Scientist: The target is the transcriptional antiterminator Rof from the Bacteroidota/Chlorobiota group: MSDSYRPIDCSLYDHYEAWATLRTVVHLEHVSEDGTPQASEGRIVDLFLRGKEEWLRLDDDTEVRLDRIRSARGIPDASSR

The starting nanobody, numbered sequentially along its chain, is: QVQLVESGGGLVQAGGSLRLSCAASGATSSLDLMTWFRQAPGKEREFVAAVDLVGGATTYLPSVKGRFTISRDNAKNTVYLQMSSLKPEDTAVYYCGGLGADPDNGGELQDYWGQGTQVTVSS

Here is the predicted structure of the unmutated complex.
């Protein structure tokens, strides 16, 4: 059962999709369902709906609900070096 | 805050070329990504191209791949969209977009949009 959900701005969602298409490695600061701070890193491989909730999936199968993301930043892809 | 200003739009004959520019100002070092979208009257906004400002990767809408090129200058403050082999179907308002962390809001991810520039391709 999901907690209270507030959709992100549609324009921001569109930019997440562009980021996923670019396969940029991102660093995410987010919170778990219980509010515990977490950090995740990886390429966004999917954006999807679970019910009415908007989610992303990283290449390590981590799934993050978009409204729980507190910050995000692209980082250099170490494998491209 | 980041401000984005598009320029370079106009009227062009089918088969012609235009170069759009998007100048970014303000806290531009926080940008991770710059994009181009377009919207024709009565249609939904459509992704056109993006460039990753961190690694330089690019991606394109399939229908424009091979005709449009997104690029940036060495300062990473200006992004260009070179449009070639233009078709009447490319007629739209073109918007520059950007995505980055807002340092004034705890690094929260923020998108930014320009005002748009009109591109009209006549047959």
């Amino acid at each position: 059962m999901s907690d209270s959900y507030r959709p992100i701005d549609c324009s921001l969602y569109d930019h997440y999709e562009a980021w996923a298409t670019l396969r940029t490695v991102v660093h995410l600061e987010h919170v778990s369902e219980d509010g515990t701070p977490q950090a995740s890193e990886g390429r966004i491989v999917d954006l999807f709906l679970r019910g009415k909730e908007e989610w992303l999936r990283l290449d390590d199968d981590t799934e993050v609900r978009l409204d729980r993301i507190r910050s995000a930043r692209g980082i250099p892809d170490a494998s491209s070096r | 805050q980041v401000q984005l200003v598009e320029s370079g739009g106009g009227l062009v004959q089918a088969g012609g070329s235009l170069r759009l520019s998007c100048a970014a100002s303000g806290a531009t070092s926080s940008l991770d990504l710059m994009t181009w979208f377009r919207q024709a009257p009565g249609k939904e906004r459509e992704f056109v191209a993006a460039v990753d400002l961190v690694g330089g990767a690019t991606t394109y809408l399939p229908s424009v791949k091979g005709r449009f090129t997104i690029s940036r200058d060495n300062a990473k403050n200006t992004v260009y969209l070179q449009m070639s082999s233009l078709k009447p179907e490319d007629t739209a308002v073109y918007y520059c977009g950007g995505l980055g962390a807002d340092p004034d809001n705890g690094g929260e991810l923020q998108d930014y949009w320009g005002q748009g520039t009109q591109v009209t391709v006549s047959s």

All structures and binding outcomes here are predictions, with no measurements behind them.

The first trial makes S29P, D32T, T59I and L99F in the binder. S29 grazes the target's R73, while D32 packs against W19 and R73, forms a salt bridge with R73 and hydrogen-bonds to the G74 backbone. T59 rests on target T21 and L22, and L99 on H15 and W19. What happens?

Colleague: The modelled interaction gets weaker, so the start remains the parent sequence. No reliable pose emerges. Losing the charge at 32 or adding bulk at 99 might matter, but neither is isolated.

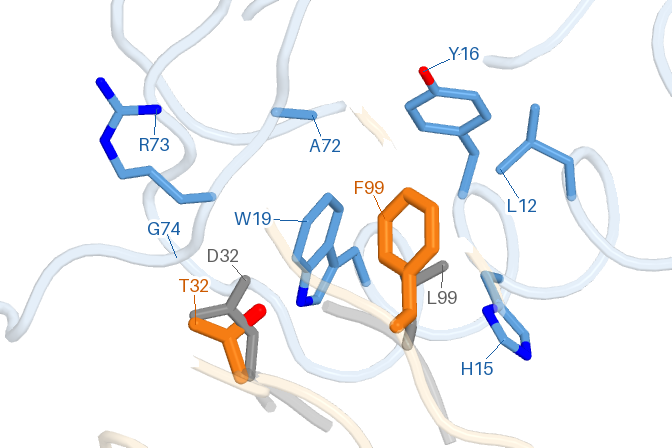
Binder L99F and D32T are shown near target H15, W19, R73 and G74, with old side chains gray, new ones orange and target residues blue. The close-ups each come from a single predicted structure, whose polar contacts are dashed; only those that persist from model to model count as bonds in the text.

Scientist: Next come L33M in CDR1 and G107Y in CDR3. L33 lies against target H15, W19 and L22, and G107 just brushes R70 and S71.

Colleague: The pair ranks higher and becomes the parent sequence. M33 keeps those contacts and adds target A18, while Y107 only skims R70, S71 and A72. Binder D111 gains a hydrogen bond to target H15, though S30 loses its backbone hydrogen bond to R73 and D32 its salt bridge. Flexible methionine may fit the helix better, but tyrosine could also contribute.

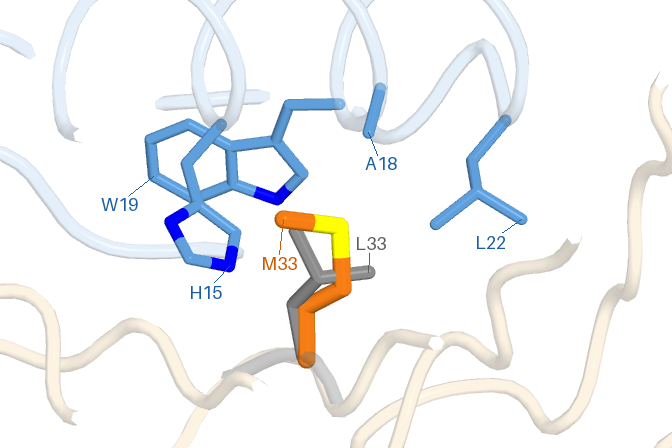
Binder L33M is shown with target H15, A18, W19 and L22.

Scientist: What about G97H with L109K? G97 hardly reaches target H15, and L109 sits against Y16, W19 and A72.

Colleague: They are predicted to weaken binding greatly and are dropped. Without a dependable pose, I can only infer that lysine's charge suits that nonpolar patch poorly, or that histidine lacks room.

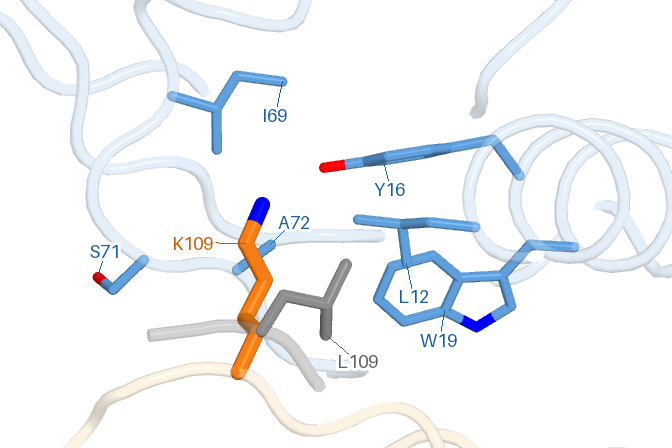
Binder L109K is overlaid on the parent's pose near target Y16, W19 and A72.

Scientist: And M33L with D111L? M33 touches target H15, A18, W19 and L22. D111 packs against S11, L12 and H15, hydrogen-bonding to S11, H15 and the L12 backbone.

Colleague: That comes out behind in the prediction, so the parent sequence stays. L33 reaches only target H15 and W19, and L111 keeps the packing without the hydrogen bonds. Binder D32 regains its R73 salt bridge but leaves W19, and L109 gains a backbone hydrogen bond with target R70. Binder R45 loses its salt bridge to D14, and A50 its contact with L22. Reduced coverage of the helix may be the cost.

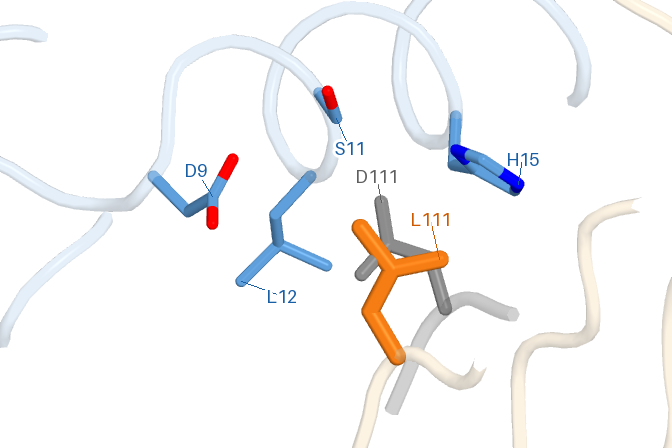
Binder D111L is shown with target S11, L12 and H15.

Scientist: How do D52G and L99F fare? D52, in CDR2, touches target L22 and hydrogen-bonds to T24, while L99 leans on H15 and W19.

Colleague: They rank far lower, with no convincing pose, and are set aside. Glycine cannot make the side-chain hydrogen bond, and phenylalanine may be too bulky, which would also fit the first trial.

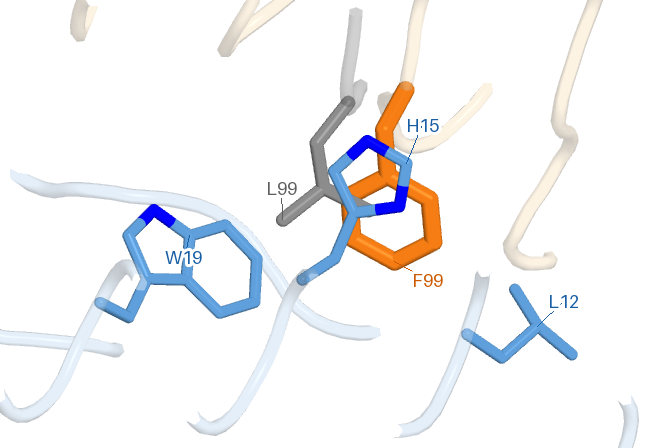
Binder L99F is shown with target L12, H15 and W19.

Scientist: The next trial pairs T35M with A50Y. T35 packs against and hydrogen-bonds to target H15, and A50 touches L22.

Colleague: The modelled interaction gets much weaker, and neither is kept. The placement is uncertain, but larger side chains could crowd the helix, and methionine gives up threonine's hydroxyl.

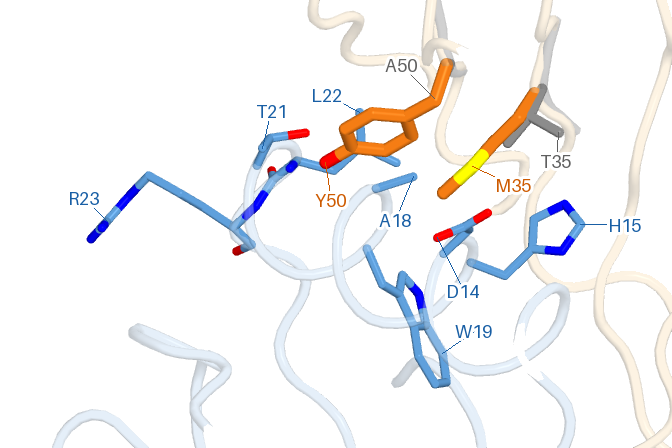
Binder T35M and A50Y are overlaid on the parent's pose near target H15, A18 and L22.

Scientist: What of A57I and L109F? A57 grazes target L22, and L109 still meets Y16, W19 and A72.

Colleague: This variant falls far behind in the prediction and is discarded. It has no trustworthy pose. Both replacements are nonpolar, so I suspect size or shape.

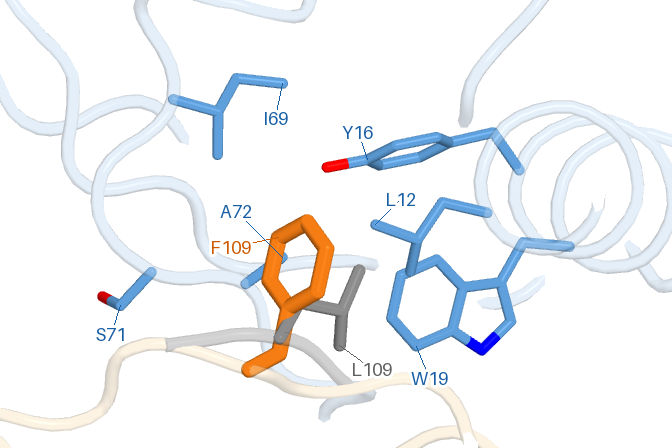
Binder L109F is shown with target L12, Y16, W19 and A72.

Scientist: Now take M33V and Y107Q. M33 spans target H15, A18, W19 and L22, while Y107 lightly touches R70, S71 and A72.

Colleague: Predicted binding weakens sharply, leaving the parent sequence unchanged. No clear pose results, though short, branched valine plausibly cannot match methionine's reach.

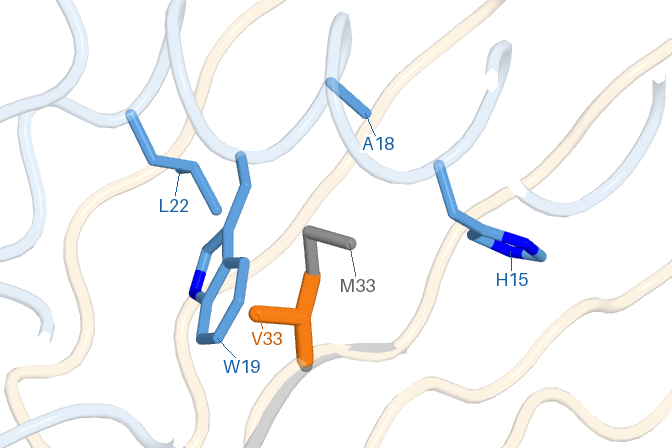
Binder M33V is overlaid on the parent's pose beside target H15, A18, W19 and L22.

Scientist: And L109M with D111N? L109 contacts target Y16, W19 and A72, and D111 has its packing and hydrogen bonds at S11, L12 and H15.

Colleague: The pair ranks much lower and is dropped. Methionine alters the shape and asparagine removes a charge, but there are no reliable contacts to explain why such modest changes cost so much.

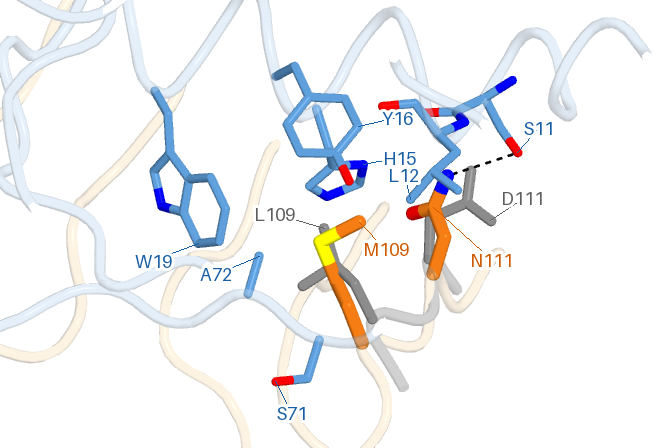
Binder L109M and D111N are shown with target S11, L12, H15, W19 and A72.

Scientist: What if M33V comes with E108W? M33 lies along target H15, A18, W19 and L22, and E108 scarcely meets R70.

Colleague: It comes out far behind in the prediction, without a settled pose, and is not kept. Valine has now lost with different partners, which casts suspicion on it without isolating it.

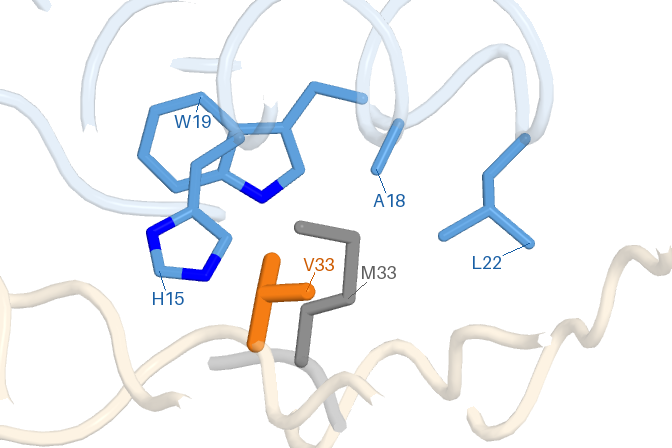
Binder M33V is shown with target H15, A18, W19 and L22.

Scientist: Next are D32Y and D52F. D32 touches target W19 and R73 and hydrogen-bonds to the G74 backbone. D52 touches L22 and hydrogen-bonds to T24.

Colleague: Together they are predicted to weaken binding severely, so the parent sequence stands. The pose is unresolved. Aromatic rings may not fit where small polar groups sit, and phenylalanine cannot replace the bond to target T24.

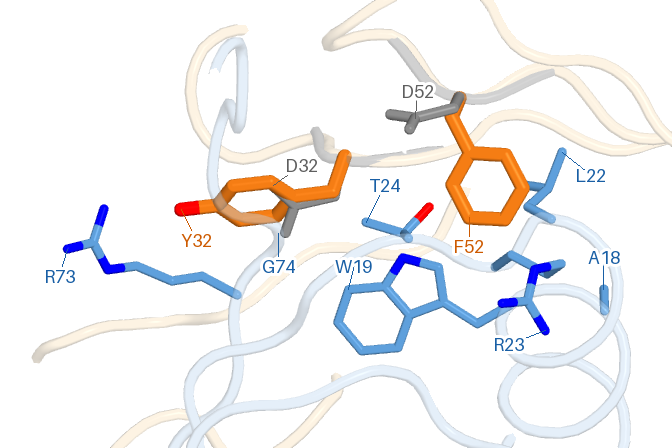
Binder D32Y and D52F are overlaid on the parent's pose near target W19, L22, T24, R73 and G74.

Scientist: How about D32S with D111L? D32 has those same contacts with target W19, R73 and G74, and D111 packs and hydrogen-bonds at S11, L12 and H15.

Colleague: The modelled interaction gets stronger, and both enter the parent sequence. S32 leaves target W19 but keeps the R73 packing and G74 bond. L111 packs against S11, L12 and H15 without hydrogen bonds. Binder F37, F47 and T59 gain contacts with target S11, D14 and A18, respectively, while M33 and A50 lose L22 and R45 loses its salt bridge.

Leucine may be easier to bury than aspartate. Yet D111L ranks lower alongside M33L and with D32 retained, so either its value depends on those positions or serine supplies the gain.

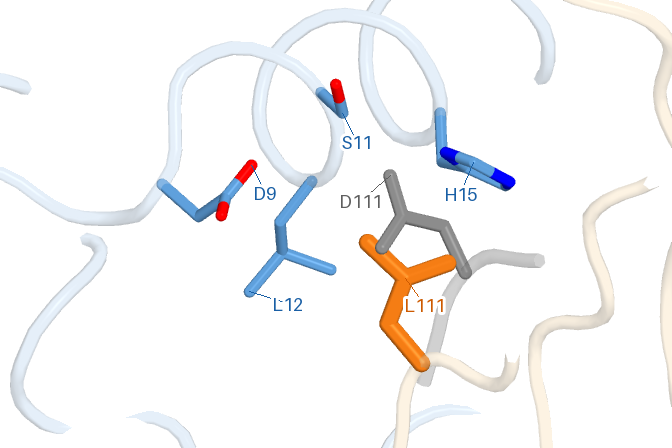
Binder D111L is shown with target D9, S11, L12 and H15.

Scientist: Then come S29Q and L109H. S29 has no persistent target contact. L109 now packs against target L12 and A72, and its backbone hydrogen-bonds with that of R70.

Colleague: This ranks far lower and is set aside. Q29 makes no lasting contact either. H109 touches target L12, I69, R70 and S71, keeps the backbone bond and adds another to the R70 backbone, but loses A72. The contacts alone don't explain the drop, though burying a polar ring may cost more than the new bond repays.

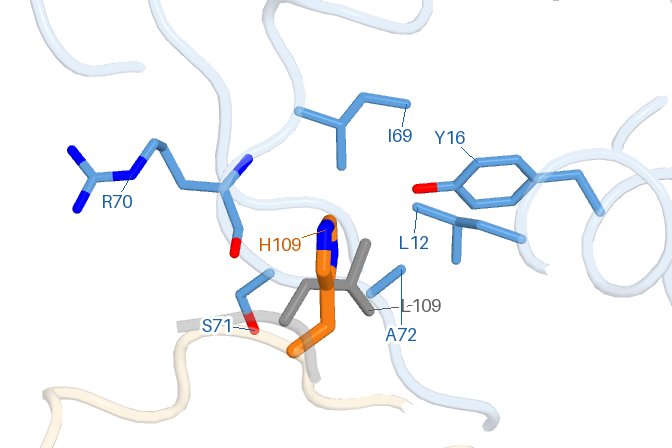
Binder L109H is shown with target L12, I69, R70, S71 and A72.

Scientist: What happens with A57S, A101S, Y107G and E108V? A57, A101 and E108 only brush target L22, S71 and R70, respectively, and Y107's backbone hydrogen-bonds to S71.

Colleague: The set is predicted to strengthen binding and is carried forward. S101 hydrogen-bonds to target S71 and the A72 backbone. G107 keeps its backbone bond, which needs no side chain, and S57 and V108 remain marginal. The hydroxyl at 101 is a plausible contributor, but the replacements aren't separated.

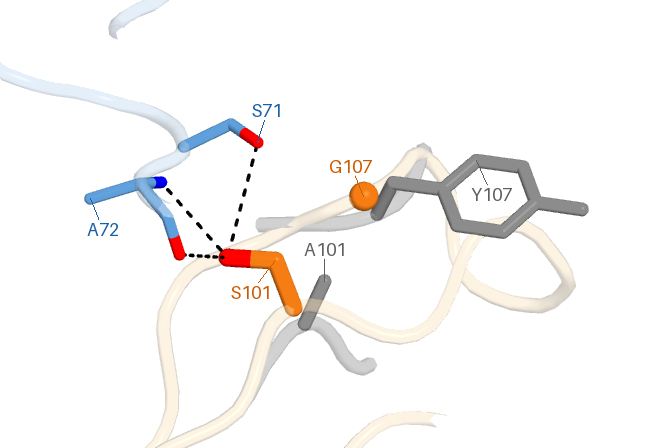
Binder A101S and Y107G are shown with target S71 and A72.

Scientist: And S57T with S101P? S57 skims target L22, and S101 makes those bonds to S71 and A72.

Colleague: The modelled interaction becomes far weaker, so both serines stay. There is no credible pose, but proline lacks the hydroxyl and restricts the backbone, which could distort CDR3.

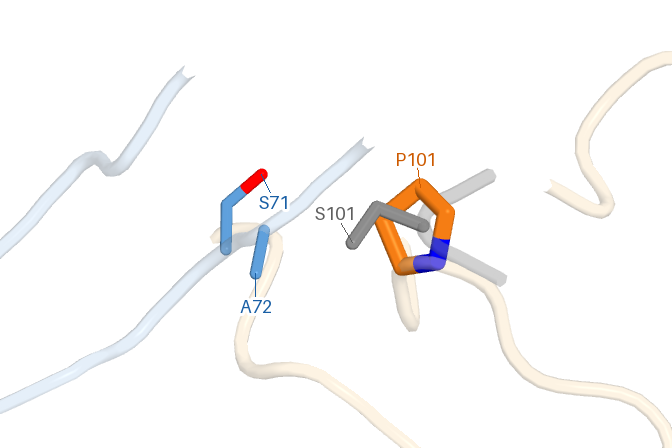
Binder S101P is overlaid on the parent's pose beside target S71 and A72.

Scientist: What about T58I and L109S? T58 grazes target L22, while L109 packs against L12 and A72 and pairs its backbone with R70.

Colleague: They come out far behind in the prediction and are dropped. No firm pose is available, but serine probably leaves leucine's nonpolar space unfilled.

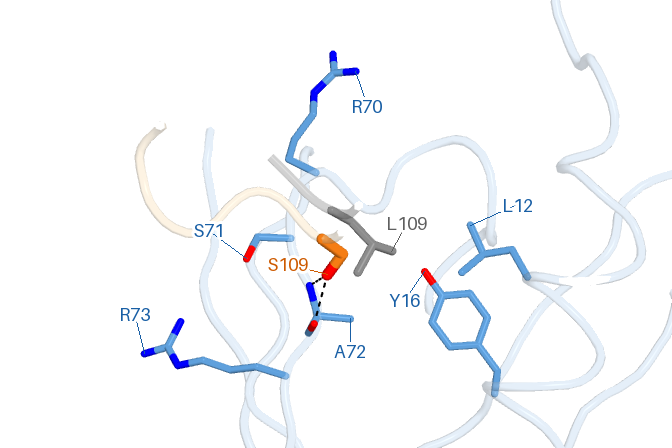
Binder L109S is shown with target L12, Y16, R70 and A72.

Scientist: Which design is best overall?

Colleague: The one carrying D32S, L33M, A57S, A101S, E108V and D111L, with glycine restored at 107. It ranks far higher than the start and has a confidently predicted interface: QVQLVESGGGLVQAGGSLRLSCAASGATSSLSMMTWFRQAPGKEREFVAAVDLVGGSTTYLPSVKGRFTISRDNAKNTVYLQMSSLKPEDTAVYYCGGLGSDPDNGGVLQLYWGQGTQVTVSS

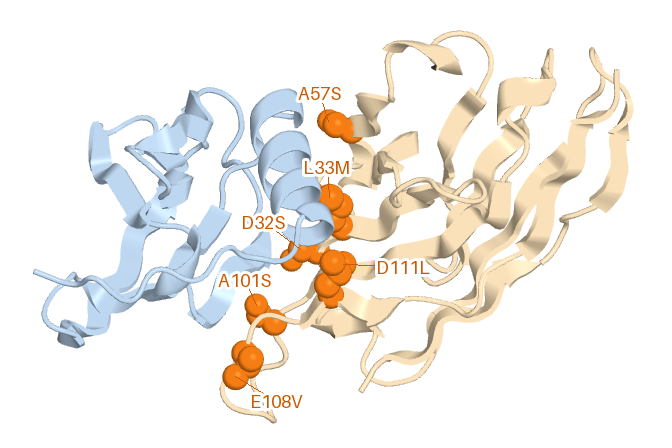
The whole final complex shows the target in pale blue and the binder in pale orange, with side chains that differ from the start as orange spheres.

Scientist: So what does this target want from a binder?

Colleague: The predictions favor nonpolar cover for the target's helical face around S11, L12, H15, A18 and W19. Binder M33, L99, L109 and L111 supply it, helped by framework F37, F47 and W113. Binder T59 meets target A18 and L22, and V54 covers G74 to P76.

Around that, they favor small hydrogen-bonding side chains: binder S32 to the G74 backbone, T35 to H15, D52 to T24, and S101 to S71 and the A72 backbone. The binder's backbone at 107 and 109 engages the target strand, and the starting salt bridges appear dispensable.

They disfavor valine at 33, phenylalanine at 99, proline at 101 and bulky replacements at 32, 35, 50 and 52. Every variant replacing L109, whether with a charged, polar, aromatic or flexible side chain, ranks far lower. All these replacements come with others, so individual blame is uncertain, but the predictions most consistently favor keeping leucine at 109.